Antibody substitutions against UPF0213 protein PMI17_01064

The target is UPF0213 protein PMI17_01064: MEQGWQLYLLQTAAGMLYTGITTDVNRRLQQHQQGRGARSLRGKGPLTLVFHCDAGDRAAASRLEYQVKQLSRAQKLRLVAQQPPCLTTWFSRND

The starting antibody Fv, with heavy and light chains each numbered sequentially: VH: EVTLKESGPALVKPTQTLTLTCTFSGFSGSRKFVSAGWIRQPPGKALEWLANIDVLDRKEYNPSLKNRLTISKDTSKNQVVLTMTNMDPVDTATYYCARIILNTPAVWGQGTMVTVSS VL: DIQMTQSPSSLSASVGDRVTITCLASEDLSDNLAWYQQKPGKAPKLLIYAADLLLSGVPSRFSGSGSGTDYTLTISSLQPEDFATYYCQQAKKLPLTFGGGTKVEIK

Computed backbone of the complex, before any changes:
């Protein structure tokens, strides 16, 4: 519970990027695909998982989620393209 | 960081089934698998996308070839396998595996040349 | 299927030249377009994604522009290591499709 949180990004069919945290990325993605996840993703499928990484405990994951949500679309695409294994390091190097 | 390497036969005979394996290495953290795909390039010709498989085991195939292609993964071996049936000399090409990010083959293996000839 | 028409098929240029390569799609890509460099005997290397976003480690002399169906790769000052074949690829929908390539040769 305290460890094992992951941060992930999804891309909708229209190309929108959605940021979330979860303890189980595969299960969460299936919930979103079935329309039982975030309201903003309903009817936006098919959804594609484009990034995920370990995010520590829930508090650390929440802080990373907030930081990722503050990124511009271009910055999120760059994050996804780089596929960093660790976001804490990525943020310290990339502002 | 993640690197990919293709392996398989360099020569197959017409009508035979081609099996190619892509092995991933260089994973960090708890990341166990990536979205992957296969692309081929006949000598001197354009690139042609063949198939994708994602982290949820969803599979997509080039419709022009879908009756001949099967893609699968073995997460325990960090491998993605492509099978292509009924090979023909026109299928002679370099076959690449790649990590797929945002519908883009972003990181490519070195490629393996497959010649189909009697 | 989205058809990709790339032009020119080849060009000759000198070191220091500005080089422009064009890619036309048969339908709107909504900026879902990538550019690759391929040297003989090597796999393609991703340069640009999402039409204009430069991959980390790619020199800033490479840039992408365009929208809709019309996209352009520009090399602002050609270097000796830039002689290669360049491909565009649409990432909008399956099947993923590539342009026919542009071979950039030394003059």
């Amino acid at each position: 519970m305290e460890q094992g949180w992951q941060l992930y990004l999804l891309q909708t069919a229209a190309g929108m990027l959605y940021t979330g945290i979860t303890t189980d990325v595969n299960r969460r993605l299936q919930q979103h695909q079935q329309g039982r996840g975030a309201r903003s993703l309903r009817g936006k499928g098919p959804l594609t998982l484009v990034f995920h990484c370990d995010a520590g405990d829930r508090a650390a994951a929440s802080r990373l989620e907030y930081q990722v949500k503050q990124l511009s679309r271009a910055q999120k695409l760059r994050l996804v393209a780089q596929q960093p294994p660790c976001l804490t390091t990525w943020f310290s190097r990339n502002d | 960081e993640v690197t990919l390497k293709e392996s398989g036969p360099a020569l197959v005979k017409p009508t035979q089934t081609l099996t190619l394996t892509c092995t991933f290495s260089g994973f960090s953290g708890s990341r166990k698998f990536v979205s992957a795909g296969w692309i081929r390039q006949p000598p001197g010709k354009a690139l042609e996308w063949l198939a994708n498989i994602d982290v949820l085991d969803r599979k997509e195939y080039n419709p022009s070839l879908k009756n001949r292609l099967t893609i699968s993964k073995d997460t325990s071996k960090n491998q993605v396998v492509l099978t292509m049936t009924n090979m023909d000399p026109v299928d002679t090409a370099t076959y690449y595996c790649a990590r797929i990010i945002l519908n883009t083959p972003a990181v490519w293996g070195q490629g393996t040349m497959v010649t189909v000839s009697s | 299927d989205i058809q990709m028409t790339q032009s020119p098929s080849s060009l000759s240029a000198s070191v220091g030249d500005r080089v422009t390569i064009t890619c036309l799609a048969s339908e709107d890509l909504s900026d879902n377009l990538a550019w690759y460099q391929q040297k003989p005997g090597k796999a393609p290397k991703l340069l640009i994604y999402a039409a204009d976003l430069l991959l980390s480690g790619v020199p800033s002399r490479f840039s992408g522009s365009g929208s809709g169906t019309d996209y352009t790769l520009t090399i602002s000052s050609l270097q000796p290591e830039d002689f290669a074949t360049y491909y565009c690829q649409q990432a909008k929908k399956l099947p993923l499709t590539f342009g026919g390539g542009t071979k950039v040769e030394i003059k």

All structures and substitution effects here are computed predictions, not measurements.

Q: I need a binder at least as good as the reference, meaning the best design so far. Does heavy G29K with light L53F clear that bar?

A: No, it is predicted to fall far short, so the starting design remains the reference. Heavy Gly29 has no stable target contact, while light Leu53 in CDR-L2 rests against the target's helical Ala74 and Leu77. A phenyl ring may be too bulky there, but the new complex cannot be placed reliably, and either substitution could be responsible.

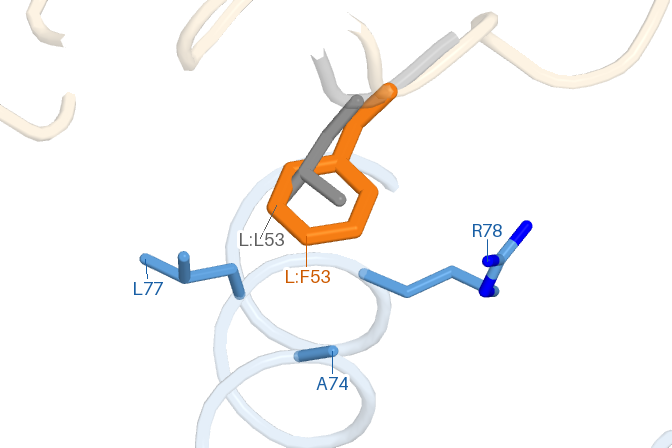
Light L53F, with the old side chain gray, the new one orange, and target Ala74, Leu77 and Arg78 blue. Each close-up shows one of several predicted models, with close polar atoms joined by dashes; the text counts only contacts that most of the models share.

Q: Give me a call on heavy R31V/R58T: keep, cut, or indifferent?

A: Cut; predicted binding worsens greatly. Heavy Arg31 in CDR-H1 hydrogen-bonds to the target backbone at His52, Gln83 and Pro84, and heavy Arg58 in CDR-H2 does so at Leu47. The short replacements probably cannot reach these partners, though their pose is uncertain.

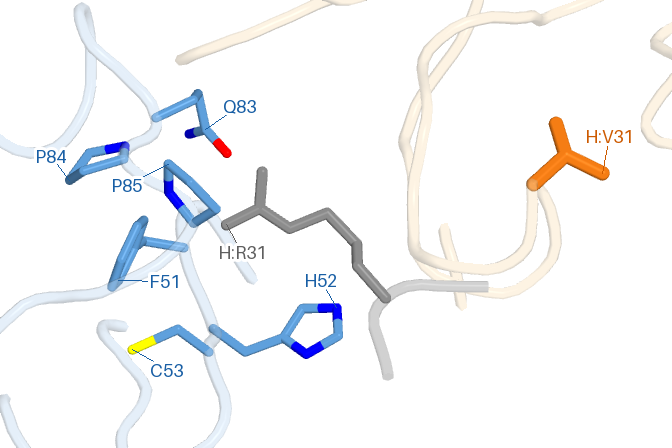
Heavy R31V, overlaid on the earlier pose, near target His52, Gln83 and Pro84.

Q: Is the target expected to be bound less tightly after heavy R31F with light Y49F?

A: No, predicted binding is about equal, and the reference stays. Light Phe49, in the framework, keeps tyrosine's packing against target Leu77 and Ala81, suggesting the hydroxyl is dispensable. Heavy Phe31 loses arginine's bonds, and heavy Ser30 loses its hydrogen bond to target Asp54. Other packing may compensate: heavy Phe33 gains target Val25 and Leu49, while heavy Leu56 trades target Asn26 for Gln33.

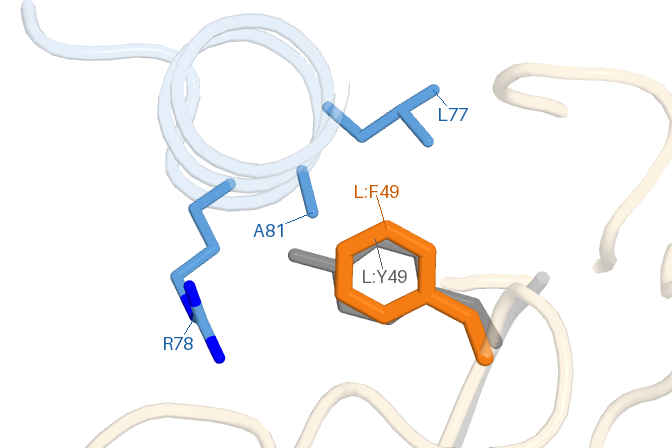
Light Y49F beside target Leu77, Arg78 and Ala81.

Q: Does heavy R31M with light S56Y at least equal the reference?

A: Yes, it roughly matches it in the prediction, without replacing it. Light position 56 makes no lasting contact as either residue. Heavy Met31 gives up arginine's bonds, and heavy Ser30 again releases target Asp54, so these bonds appear expendable.

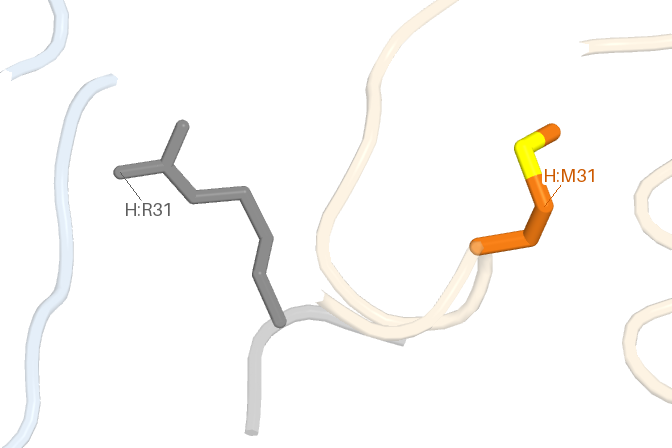
Heavy R31M, with the old binder overlaid on the new pose.

Q: Keep, cut, or indifferent on heavy I101L with light L53F?

A: Cut; modelled binding is far weaker, with no dependable pose. In the reference, heavy Ile101 in CDR-H3 lies against target Val80 and Gln83, a fit that leucine's different branching might disturb. Light L53F now features in two large losses, which casts suspicion on the ring without isolating it.

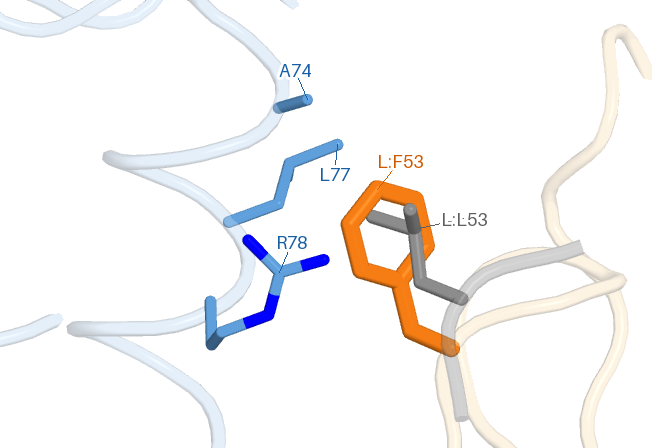
Light L53F near target Ala74, Leu77 and Arg78.

Q: Will the predicted hold on the target loosen after heavy V55A/L56Q with light L53R?

A: Yes, it is predicted to loosen, and the design is dropped. In the reference's CDR-H2, heavy Val55 meets target Leu49, and heavy Leu56 meets the target's helical Asn26 and Leu29. Making both heavy Leu56 and light Leu53 polar plausibly costs hydrophobic packing, but the new pose is too uncertain to tell.

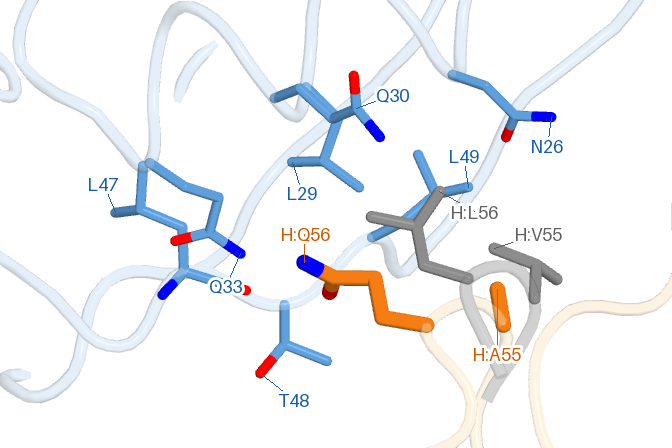
Heavy V55A/L56Q with target Asn26, Leu29 and Leu49.

Q: Does heavy G29Q/V55S with light S56Q meet the bar set by the reference?

A: Yes, it is predicted to be about level, and the reference stands. Heavy Gln29 finds no steady partner, light Gln56 grazes target Gln82, and heavy Ser30 loses its bond to target Asp54. Heavy Ser55 only brushes target Leu49, suggesting that valine's fuller packing is not required.

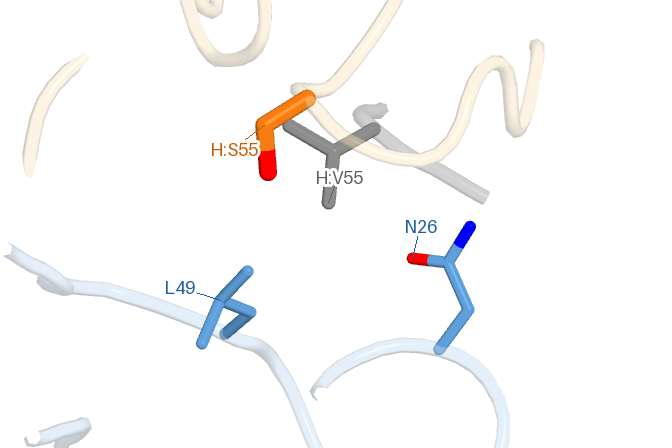
Heavy V55S near target Asn26 and Leu49.

Q: What is the call on heavy R99Y/L102K?

A: Cut; computed binding worsens sharply. In the reference's CDR-H3, heavy Arg99 lies against and hydrogen-bonds to target Gln83, while heavy Leu102 sits among target Val50, Leu77 and Val80. Burying a lysine charge in that hydrophobic patch should be costly, and tyrosine may not reproduce arginine's bond. No reliable pose emerges to test either idea.

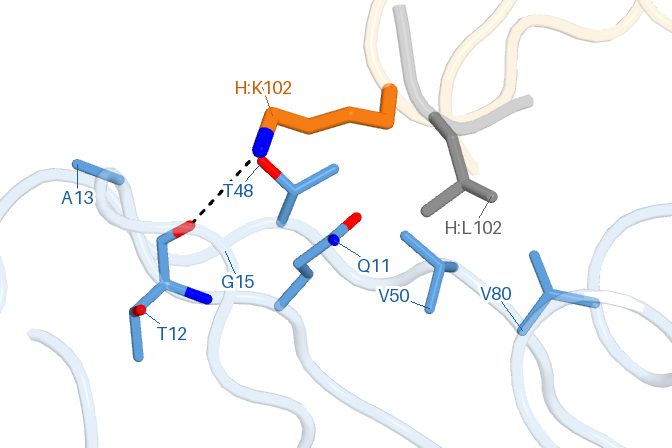
Heavy L102K with target Gln11, Thr48, Val50 and Val80.

Q: Should we expect looser binding after heavy V55I with light L53Y?

A: Yes, much looser in the prediction, so neither is kept. Both enlarge side chains already touching the target, heavy Val55 at target Leu49 and light Leu53 at target Ala74 and Leu77. Crowding is plausible, especially with another ring at light position 53, although the pose is unresolved.

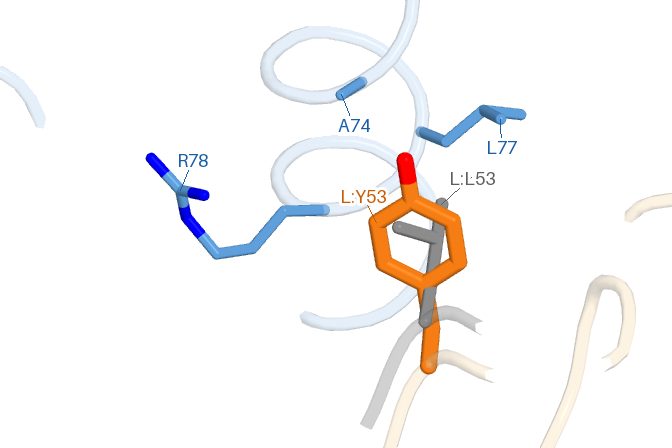
Light L53Y beside target Ala74, Leu77 and Arg78.

Q: Is heavy D54E with light L55F at least as good as the reference?

A: Yes, it is predicted to surpass it and becomes the reference. Neither original residue holds a steady contact. Heavy Glu54 in CDR-H2, longer by one methylene, now reaches target Thr48 on a strand, packing against it and forming a hydrogen bond. Light Phe55 just grazes target Ala81, and light Leu53 loses target Ala74. The glutamate's reach is the likelier explanation, but it is not tested alone.

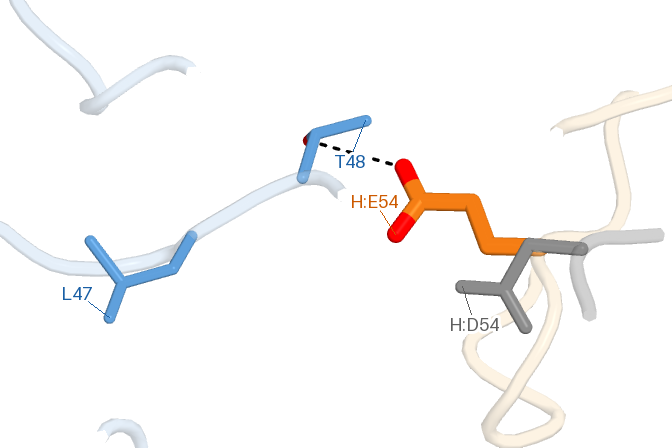
Heavy D54E with target Leu47 and Thr48.

Q: Give me a call on heavy F33E/V55A: keep, cut, or indifferent?

A: Indifferent; predicted binding is flat, and neither is carried forward. Heavy Glu33 gains contact with target His52, and light Leu53 regains target Ala74. Meanwhile heavy Ala55 loses target Leu49, and heavy Ile101 loses target Gln83. These shifts may cancel.

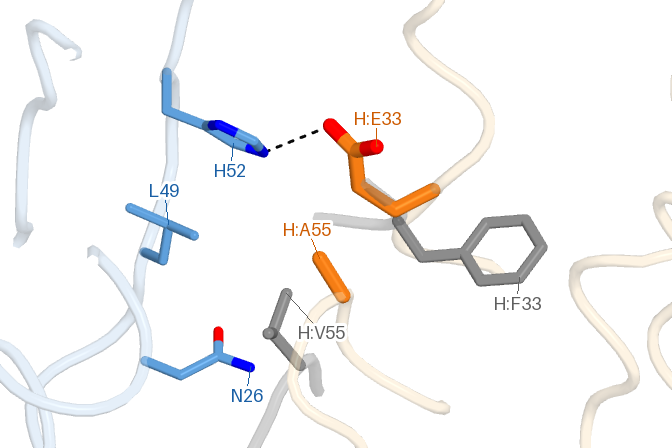
Heavy F33E/V55A near target Asn26, Leu49 and His52.

Q: Is the target predicted to be held less tightly after heavy R58S with light A50S?

A: Yes, modelled binding weakens, and the reference stays. There, heavy Arg58 leans on target Pro46 and hydrogen-bonds to target Thr48. Serine does neither, and heavy Glu54 also loses its contacts with that threonine, suggesting that arginine steadies this part of CDR-H2. Light position 50 skims target Leu77 either way.

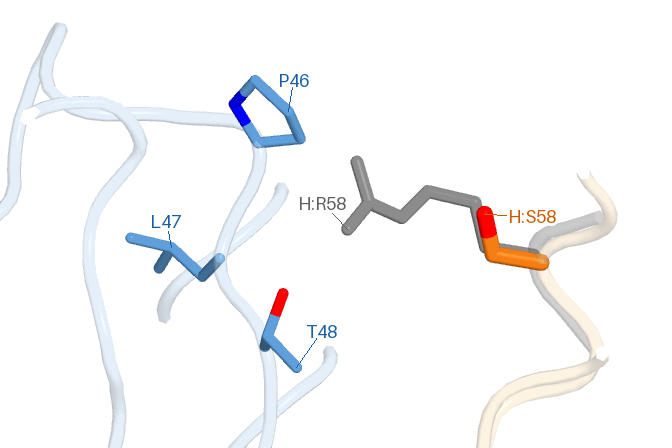
Heavy R58S beside target Pro46, Leu47 and Thr48.

Q: Does heavy R31G/E54R clear the reference's bar?

A: Yes, it is computed to be about equal, though it is not adopted. Heavy Gly31 abandons arginine's contacts with target His52, Gln83 and Pro84, and heavy Ser30 releases target Asp54. Heavy Arg54 still packs against target Thr48, without the hydrogen bond. Length may therefore matter more than charge at that position.

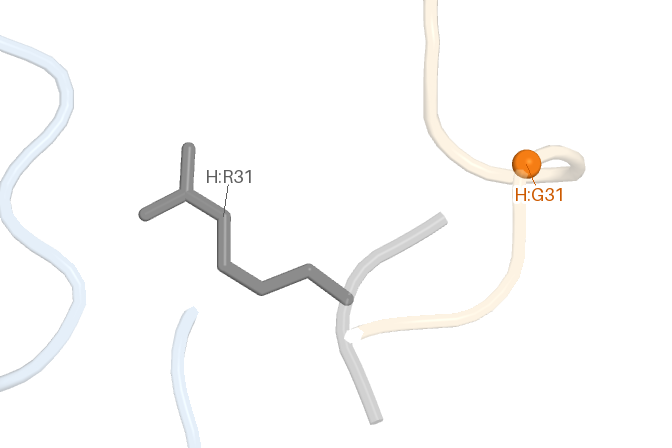
Heavy R31G, with the old binder superimposed on the new pose.

Q: Keep, cut, or indifferent on heavy E54S with light L53Q?

A: Cut; predicted binding falls steeply. Heavy Ser54 no longer reaches target Thr48, and heavy Arg58 loses its bond to that residue too. Light Leu53 packs against target Leu77 and Arg78 in the reference, whereas polar glutamine merely brushes target Ala74. Weakening both patches together may explain the size of the loss.

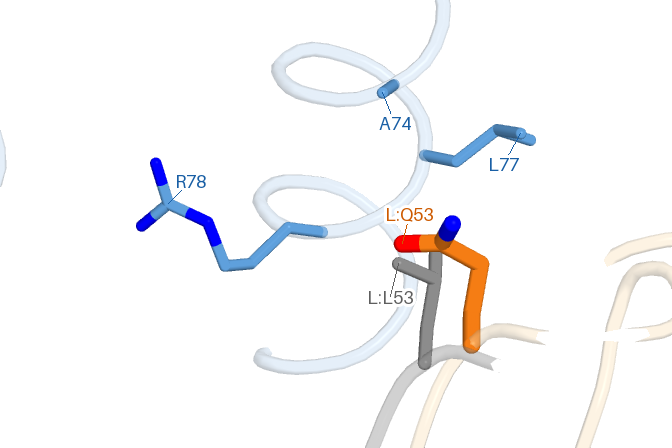
Light L53Q near target Ala74, Leu77 and Arg78.

Q: Will modelled binding be less tight after heavy R31Q/V55A?

A: No, it is predicted to be tighter, and this becomes the reference. Heavy Gln31 keeps the bond to the backbone of target Gln83 and exchanges arginine's other contacts for packing against target Pro85. Heavy Ala55 only grazes target Leu49, while light Leu53 recovers target Ala74. A neutral amide may be cheaper to remove from water than arginine, but the contacts do not clearly explain the gain.

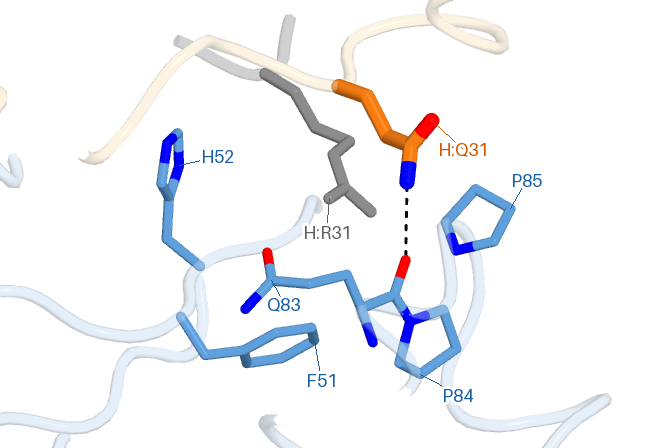
Heavy R31Q with target His52, Gln83, Pro84 and Pro85.

Q: Does heavy L56I/R99D measure up to the reference?

A: No, it is predicted to fall short and is discarded. Heavy Ile56 keeps target Leu29 but loses target Asn26. Heavy Asp99, short and acidic, loses arginine's packing and hydrogen bond with target Gln83, which may be the greater cost. Heavy Lys32 also slips off target His52.

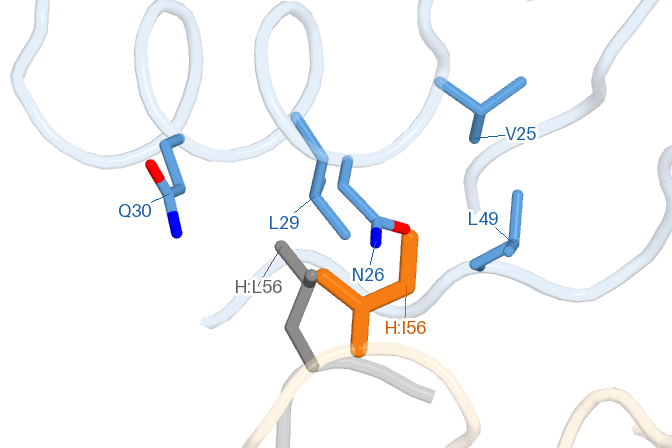
Heavy L56I beside target Asn26, Leu29 and Gln30.

Q: What is the call on heavy K32S/V34L with light D52S?

A: Keep; predicted binding improves, making this the reference. Heavy Val34 in CDR-H1 only skims the target, whereas the longer leucine packs along the target strand at Leu49, Val50, Phe51 and His52. Heavy Ala55 also settles against target Leu49. Heavy Ser32 gives up lysine's contact with target His52, and light position 52 has no steady contact before or after. Better filling by leucine is the likely reason, though no design isolates it.

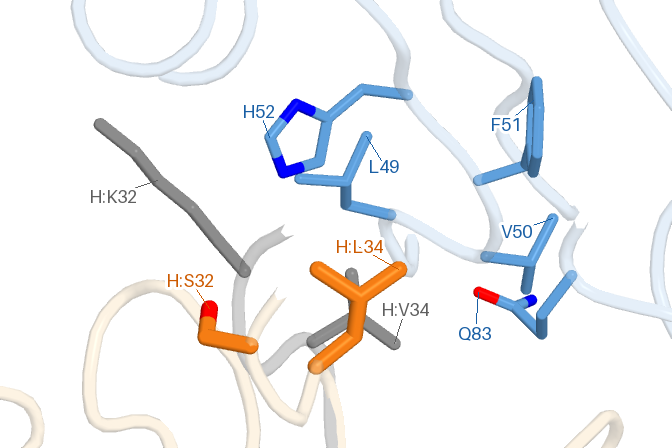
Heavy K32S/V34L with target Leu49, Val50, Phe51 and His52.

This last design is the best overall and is predicted to bind far better than the start, with a confidently modelled interface. It carries heavy R31Q/K32S/V34L/D54E/V55A and light D52S/L55F.

Its sequence: VH: EVTLKESGPALVKPTQTLTLTCTFSGFSGSQSFLSAGWIRQPPGKALEWLANIEALDRKEYNPSLKNRLTISKDTSKNQVVLTMTNMDPVDTATYYCARIILNTPAVWGQGTMVTVSS VL: DIQMTQSPSSLSASVGDRVTITCLASEDLSDNLAWYQQKPGKAPKLLIYAASLLFSGVPSRFSGSGSGTDYTLTISSLQPEDFATYYCQQAKKLPLTFGGGTKVEIK

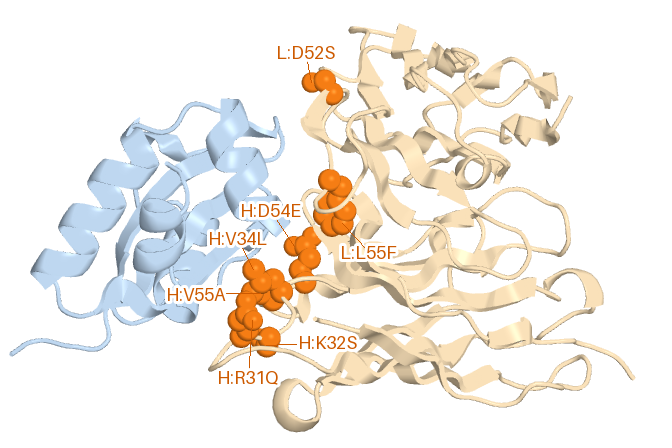
The final complex, with the target pale blue, the binder pale orange and side chains that differ from the start as orange spheres.

Against this target, the predictions favor hydrophobic side chains of well-matched size. Heavy Leu34 covers the target strand from Leu49 to His52, heavy Ile101 and Leu102 together cover target Val50, Leu77 and Val80, and heavy Leu56 meets the target helix around Leu29. Light Leu53 and an aromatic ring at light position 49 cover the target helix around Leu77.

At the polar contacts, the predictions favor reach: heavy Arg99 for target Gln83, and heavy Arg58 with a long side chain at heavy position 54 for target Thr48. Heavy position 31 tolerates varied residues and heavy position 55 tolerates small ones, with glutamine and alanine the favored pair.

Because substitutions always come in combination, the cautions are inferences. The predictions argue against shortening heavy Arg58, replacing heavy Arg99 or Leu56, or putting a charge at heavy position 102. Most consistently, they disfavor designs that replace light Leu53 with an aromatic, polar or charged side chain.